# A nanobody against a Burkholderiales response regulator

A helical glutamate, ringed by aromatic and polar side chains from the binder, was the most distinctive residue of this site. The target was a response regulator transcription factor from Burkholderiales, possibly a single domain of it, and the binder was a nanobody. All structures and binding effects described here were computed rather than measured.

Target sequence: MTPVLHLVDDDLGFRRALARLLRALGHTVQEYGSAQEFLAVPSPAAGCLLLDVHMPGLSGLDLQARLAPHADSLPVIFITGQGDIPMSVRAIRAGAEDFLTKPVGRVVLVEAIERALARAERARATQERQAARAQLLARLSAREHEVALLLARGWLNKQVAAALGTTERTVKAHRSRIMEKLAIRSAVELARLLDQA

Starting nanobody: QLQLVESGGGLVQPGGSLRLSCEASGFTFSDLNMGWYRQAPGKQRELVAFIYRNGNAFYADSVKGRFTISRDNAKNTVYLQMNSLRPEDTAIYYCAASNYSDGEYKRYWGKGTPVTVSS

Numbering runs sequentially along each chain, with no antibody scheme, which makes that glutamate the target's Glu114. Each mutant was made from, and compared with, the incumbent, the best design up to that point.

## Around the target's Glu114 helix

The first mutant combined Phe58Met, Glu104Tyr and Tyr105Lys. In CDR2, Phe58 had rested against the target's Leu25 and Arg106. In CDR3, Glu104 had faced the target's like-charged Glu121 and Glu128, while Tyr105 had hydrogen-bonded to target Glu114 and covered Leu117 and Ala118. For this mutant, predicted binding was worse. It could not be placed reliably on the target, so the loss of aromatic packing was only a possible cause.

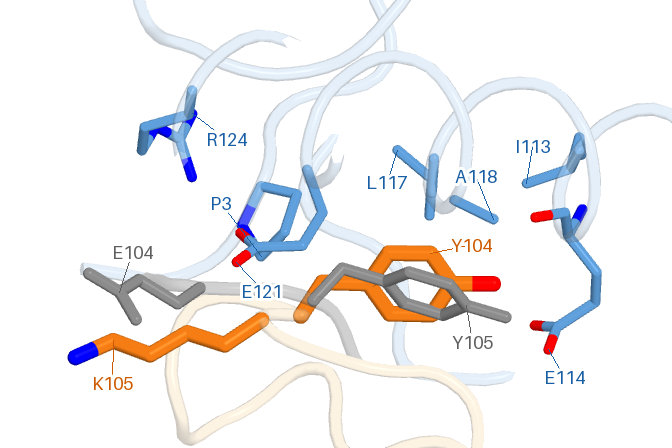
Glu104Tyr and Tyr105Lys overlaid on the incumbent's pose, with old side chains gray, new ones orange, and target residues including Glu114 and Glu121 blue. In every panel, a dashed line is a polar contact in that particular model; the text counts only contacts that most of the models share.

Phe50Leu shrank a CDR2 side chain that had lain against target Val110 and Glu114. When introduced into this binder, it severely impaired modelled binding. No dependable pose emerged, but leucine probably covered less of the helix than the ring had.

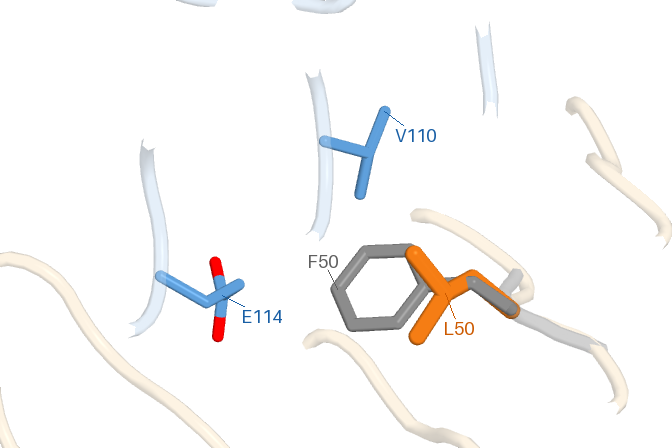
Phe50Leu overlaid on the incumbent's pose, beside target Val110 and Glu114.

Lys106Ser changed a CDR3 residue with no persistent target contact. The edit greatly compromised predicted affinity. The mutant's placement was uncertain, and the contacts offered no explanation.

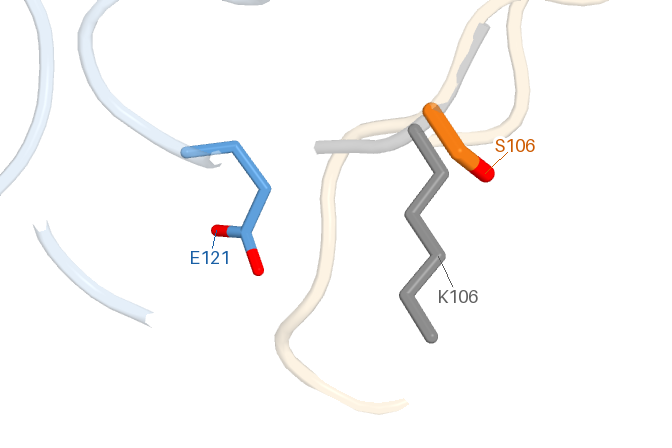
Lys106Ser, shown with target Glu121.

Arg107Lys altered a CDR3 side chain that had leaned on target Glu114. It was expected to leave the nanobody less able to bind. The new contacts were unresolved, but since the charge was kept, arginine's reach or flat guanidinium group may have mattered.

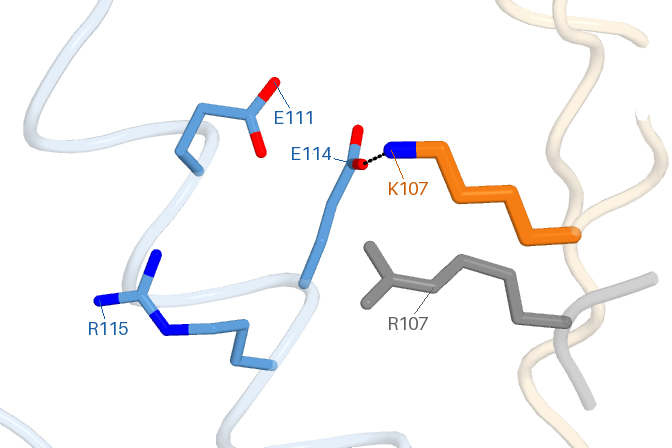
Arg107Lys with target Glu111, Glu114 and Arg115.

## The target's loops and the neighbouring helices

Asp102Trp put a large ring where the binder's aspartate had only grazed target Met1. The resulting interface was predicted to bind worse. With no trustworthy pose, I could only suspect that CDR3 accommodated the bulk poorly.

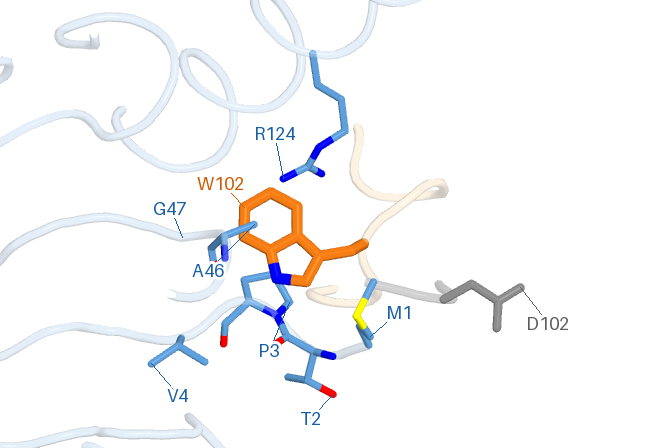
Asp102Trp overlaid on the incumbent's pose, near target Met1, Thr2 and Pro3.

Asn56Thr, Ser98Arg and Glu104Thr came together. Asn56 had touched target Leu25, Ser98 had hydrogen-bonded to target Glu114, and Glu104 had sat near the target's acidic pair, Glu121 and Glu128. In this binder, the edits impaired computed binding. The pose was unsettled; arginine may have been too large for the serine's space, although that edit was not isolated.

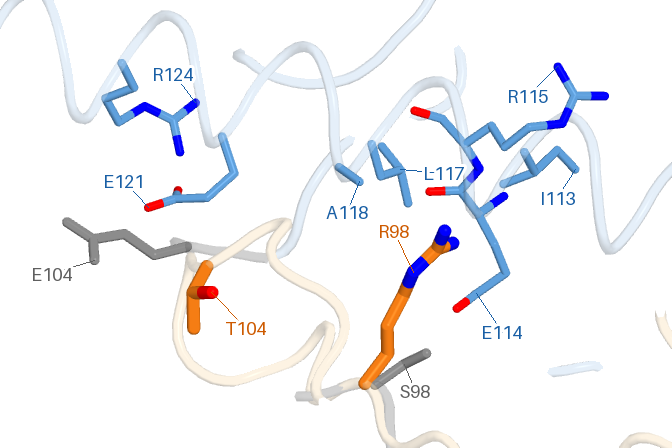
Ser98Arg and Glu104Thr overlaid on the incumbent's pose, near target Glu114 and Glu121.

Arg53Leu removed a CDR2 charge that had no lasting partner on the target. It lowered predicted affinity. No reliable complex was obtained, and no lost contact accounted for the result.

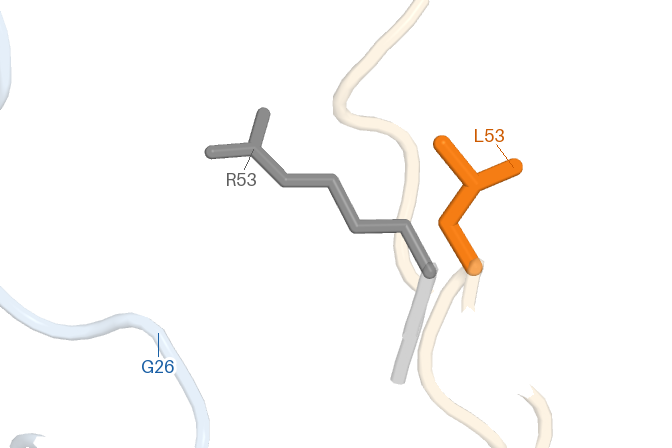
Arg53Leu overlaid on the incumbent's pose, near target Gly26.

Arg53Tyr placed an aromatic ring at the same non-contacting position. It was predicted to leave the binder far less able to bind. Again the geometry was uncertain, but both replacements suggested an indirect role for arginine, perhaps through charge or loop shape.

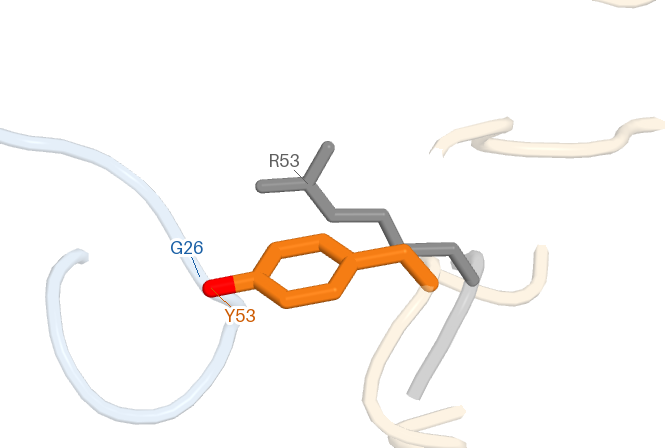
Arg53Tyr, shown with target Gly26.

The next mutant carried Ala57Pro, Tyr100Phe and Glu104Ser. Ala57 had made no regular contact, and Glu104 had faced the acidic pair. Tyr100 had nestled against the target's Pro3, His27 and Leu117 while hydrogen-bonding to its Glu114. For this combination, modelled binding was far worse. No clear pose distinguished between the plausible causes, which included the missing tyrosine hydroxyl and a proline straining the CDR2 backbone.

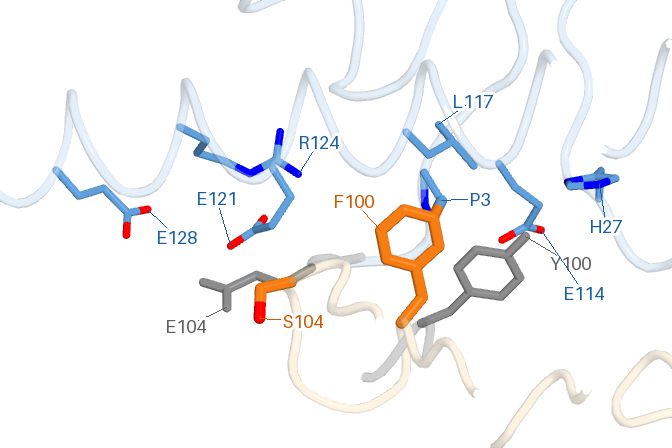
Tyr100Phe and Glu104Ser with target Pro3, His27, Glu114 and Glu121.

Arg53Ile, Asn54Trp and Tyr105His spanned both loops. Arg53 had lacked a steady partner, Asn54 had hydrogen-bonded to the backbone of target Ala24, and Tyr105 had lain along the Glu114 helix. Introduced together, they weakened predicted binding. The new contacts could not be assigned, and any of the edits might have contributed.

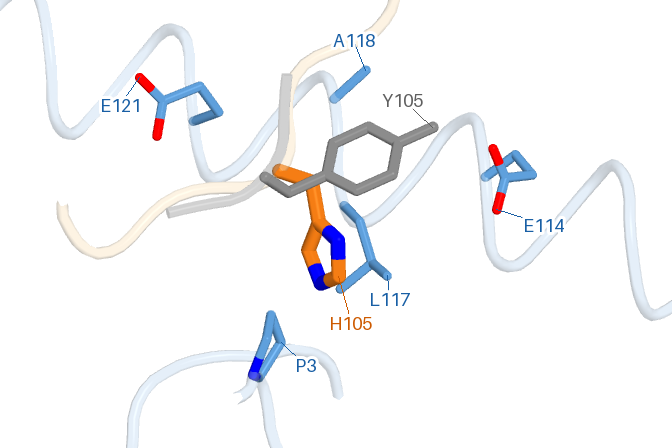
Tyr105His overlaid on the incumbent's pose, beside target Glu114, Leu117 and Ala118.

Ser98Gln, Gly103Phe and Tyr105Gln all fell in CDR3. Ser98 and Tyr105 had hydrogen-bonded to target Glu114, and Gly103 had paired backbone to backbone with target Met1. These edits sharply reduced computed affinity. No pose was convincing, but replacing a flexible glycine and a packing ring together could have disrupted the loop's fit.

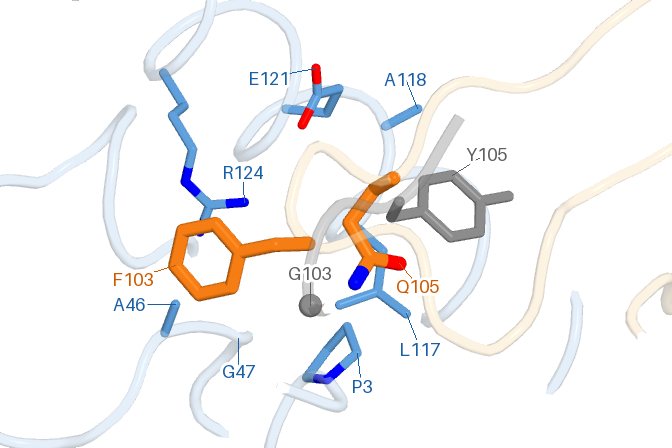
Gly103Phe and Tyr105Gln overlaid on the incumbent's pose, near target Pro3, Leu117 and Ala118.

## The CDR2 flank and the base of CDR3

Phe58Leu exchanged the ring lying against target Leu25 and Arg106 for a branched aliphatic side chain. It was expected to leave the nanobody far better able to bind, and this mutant became the incumbent. Leu58 settled against target Arg106 and Val110, while the binder's Tyr100 gained packing against target Glu114. The smaller hydrophobe probably let the whole binding face seat more closely.

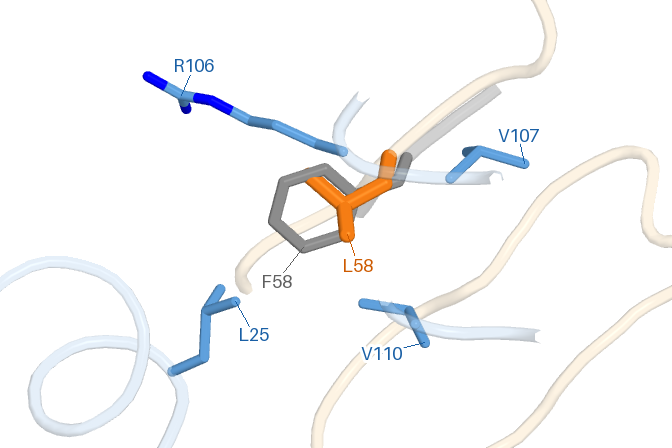
Phe58Leu with target Leu25, Arg106, Val107 and Val110.

Lys106Ser was then made on the Leu58 background, where the lysine still had no persistent contact. For this mutant, predicted binding was better, and the edit was carried forward. Serine made no steady contact either, so the interface did not explain the reversal. The edit's effect apparently depended on position 58, perhaps through how the binder was seated.

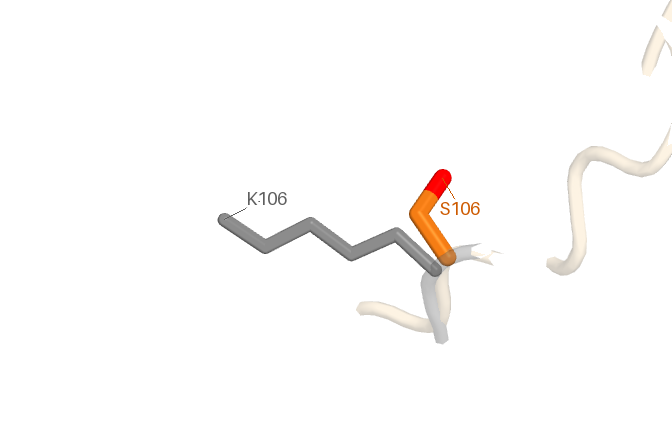
Lys106Ser, with no target residue near enough to be drawn.

Leu58Tyr, Ser98Glu and Glu104Gln followed. In the incumbent, Leu58 had touched target Leu25 as well as Arg106 and Val110, Ser98 had hydrogen-bonded to target Glu114, and Glu104 had faced the acidic pair. In this binder, the edits heavily impaired modelled binding. The pose was indeterminate, though renewed bulk at 58 and a carboxylate beside target Glu114 were both reasonable suspects.

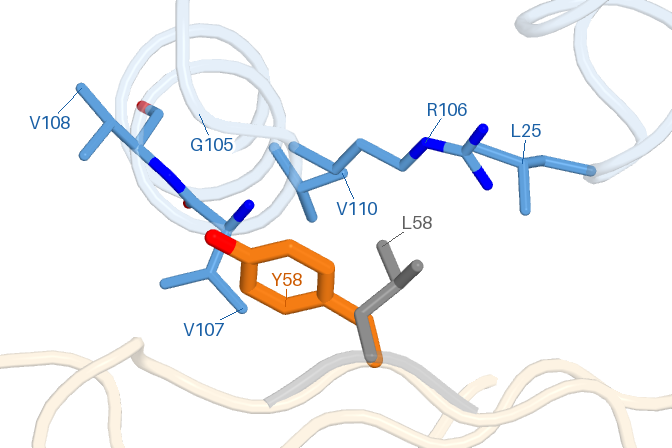
Leu58Tyr overlaid on the incumbent's pose, near target Leu25, Arg106 and Val110.

## The CDR3 tip and its surroundings

Asp31Ser, Glu104Arg and Tyr105Phe were made together. Asp31, in CDR1, had no steady contact, Glu104 had sat near target Glu121 and Glu128, and Tyr105 had hydrogen-bonded to the side chain and backbone of target Glu114. The combination boosted predicted affinity and became the incumbent.

Arg104 formed salt bridges with target Glu121 and Glu128, and lay against target Arg124 despite their shared charge. Phe105 gave up the hydrogen bonds but still covered target Glu114, Leu117 and Ala118, and Ser31 found no regular partner. Turning repulsion into attraction seemed a likely benefit, but no mutant separated these edits.

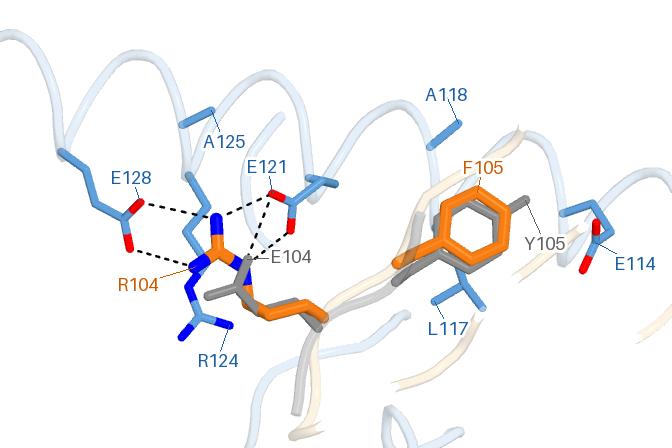
Glu104Arg and Tyr105Phe with target Glu114, Leu117, Glu121, Arg124 and Glu128.

Ser101Glu added a charge where the binder's serine had just brushed target Met1. It was predicted to leave the nanobody about as able to bind, and the incumbent stayed. Glutamate made the same glancing contact, suggesting that this position lay at the tolerant rim of the site.

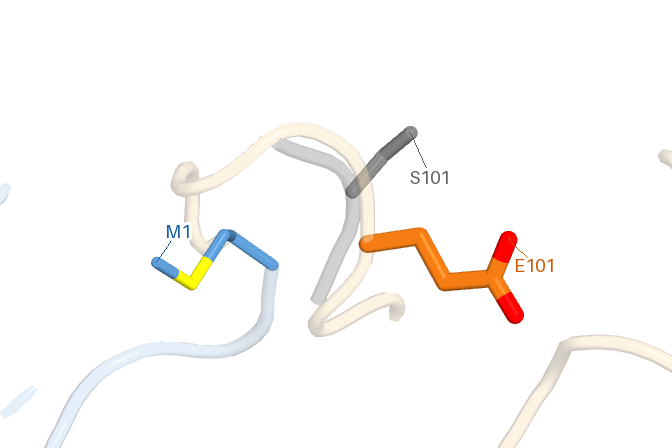
Ser101Glu beside target Met1.

Another mutant combined Asn56Ile, Tyr100Trp and Phe105Tyr. Asn56 had touched target Leu25 and hydrogen-bonded to the backbone of target Ala24. Tyr100 had sat among the target's Thr2, Pro3, His27 and Leu117 while bonding to its Glu114, and Phe105 had covered the adjacent helix surface. For this mutant, computed binding was about the same, and the edits were not kept.

Ile56 retained only the Leu25 contact. Trp100 met target Pro3, Gly26 and His27 but left the helix, and the binder's Gly103 lost its bond to target Met1. Tyr105 regained hydrogen bonds to target Glu114 and reached its Glu121, so gains and losses may have cancelled.

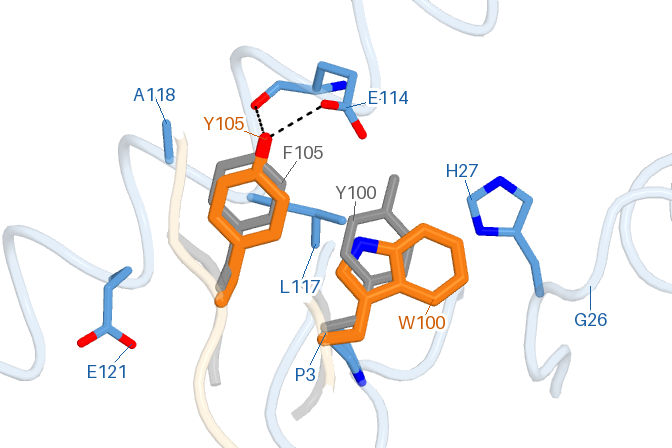
Tyr100Trp and Phe105Tyr with target Pro3, His27, Glu114 and Leu117.

## The whole interface

The best design carried Asp31Ser, Phe58Leu, Glu104Arg, Tyr105Phe and Lys106Ser. Its interface was modelled with confidence, and it was predicted to bind far better than the start.

Final nanobody: QLQLVESGGGLVQPGGSLRLSCEASGFTFSSLNMGWYRQAPGKQRELVAFIYRNGNALYADSVKGRFTISRDNAKNTVYLQMNSLRPEDTAIYYCAASNYSDGRFSRYWGKGTPVTVSS

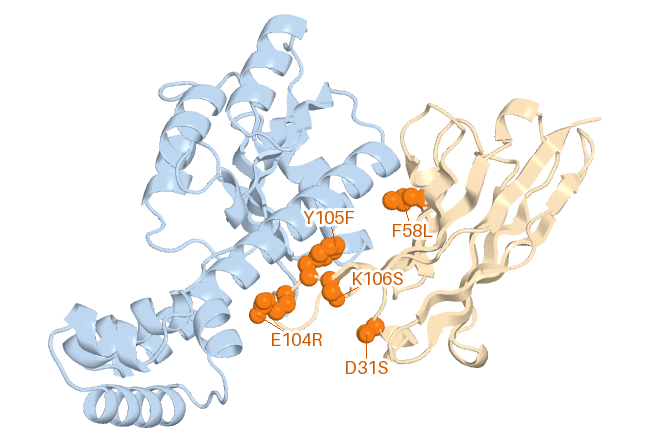
The final complex, with the target pale blue, the binder pale orange, and side chains that differ from the start as orange spheres.

The predictions favored a binder that surrounded target Glu114, with hydrogen bonds from Ser98 and Tyr100 and packing from Phe50, Arg107 and a phenylalanine or tyrosine at 105. They preferred leucine to phenylalanine at 58, against target Leu25, Arg106 and Val110. Arginine at 104 suited the target's Glu121 and Glu128, although its support came from a combined mutant.

The modelled interface also rested on framework Leu47 against target Val107 and Glu111, and on Tyr52 against target Leu25, His27 and Val110; neither was varied. The binder's Asn54, Asn56 and Gly103 secured the edge through hydrogen bonds to the target's backbone.

The predictions disfavored leucine at 50, lysine at 107, tryptophan at 102 and replacement of Arg53. Larger residues at 98 appeared only in losing combinations. Serine at 106 was favored only once Leu58 was present, so even a position without target contacts had to be judged in the design that would carry it.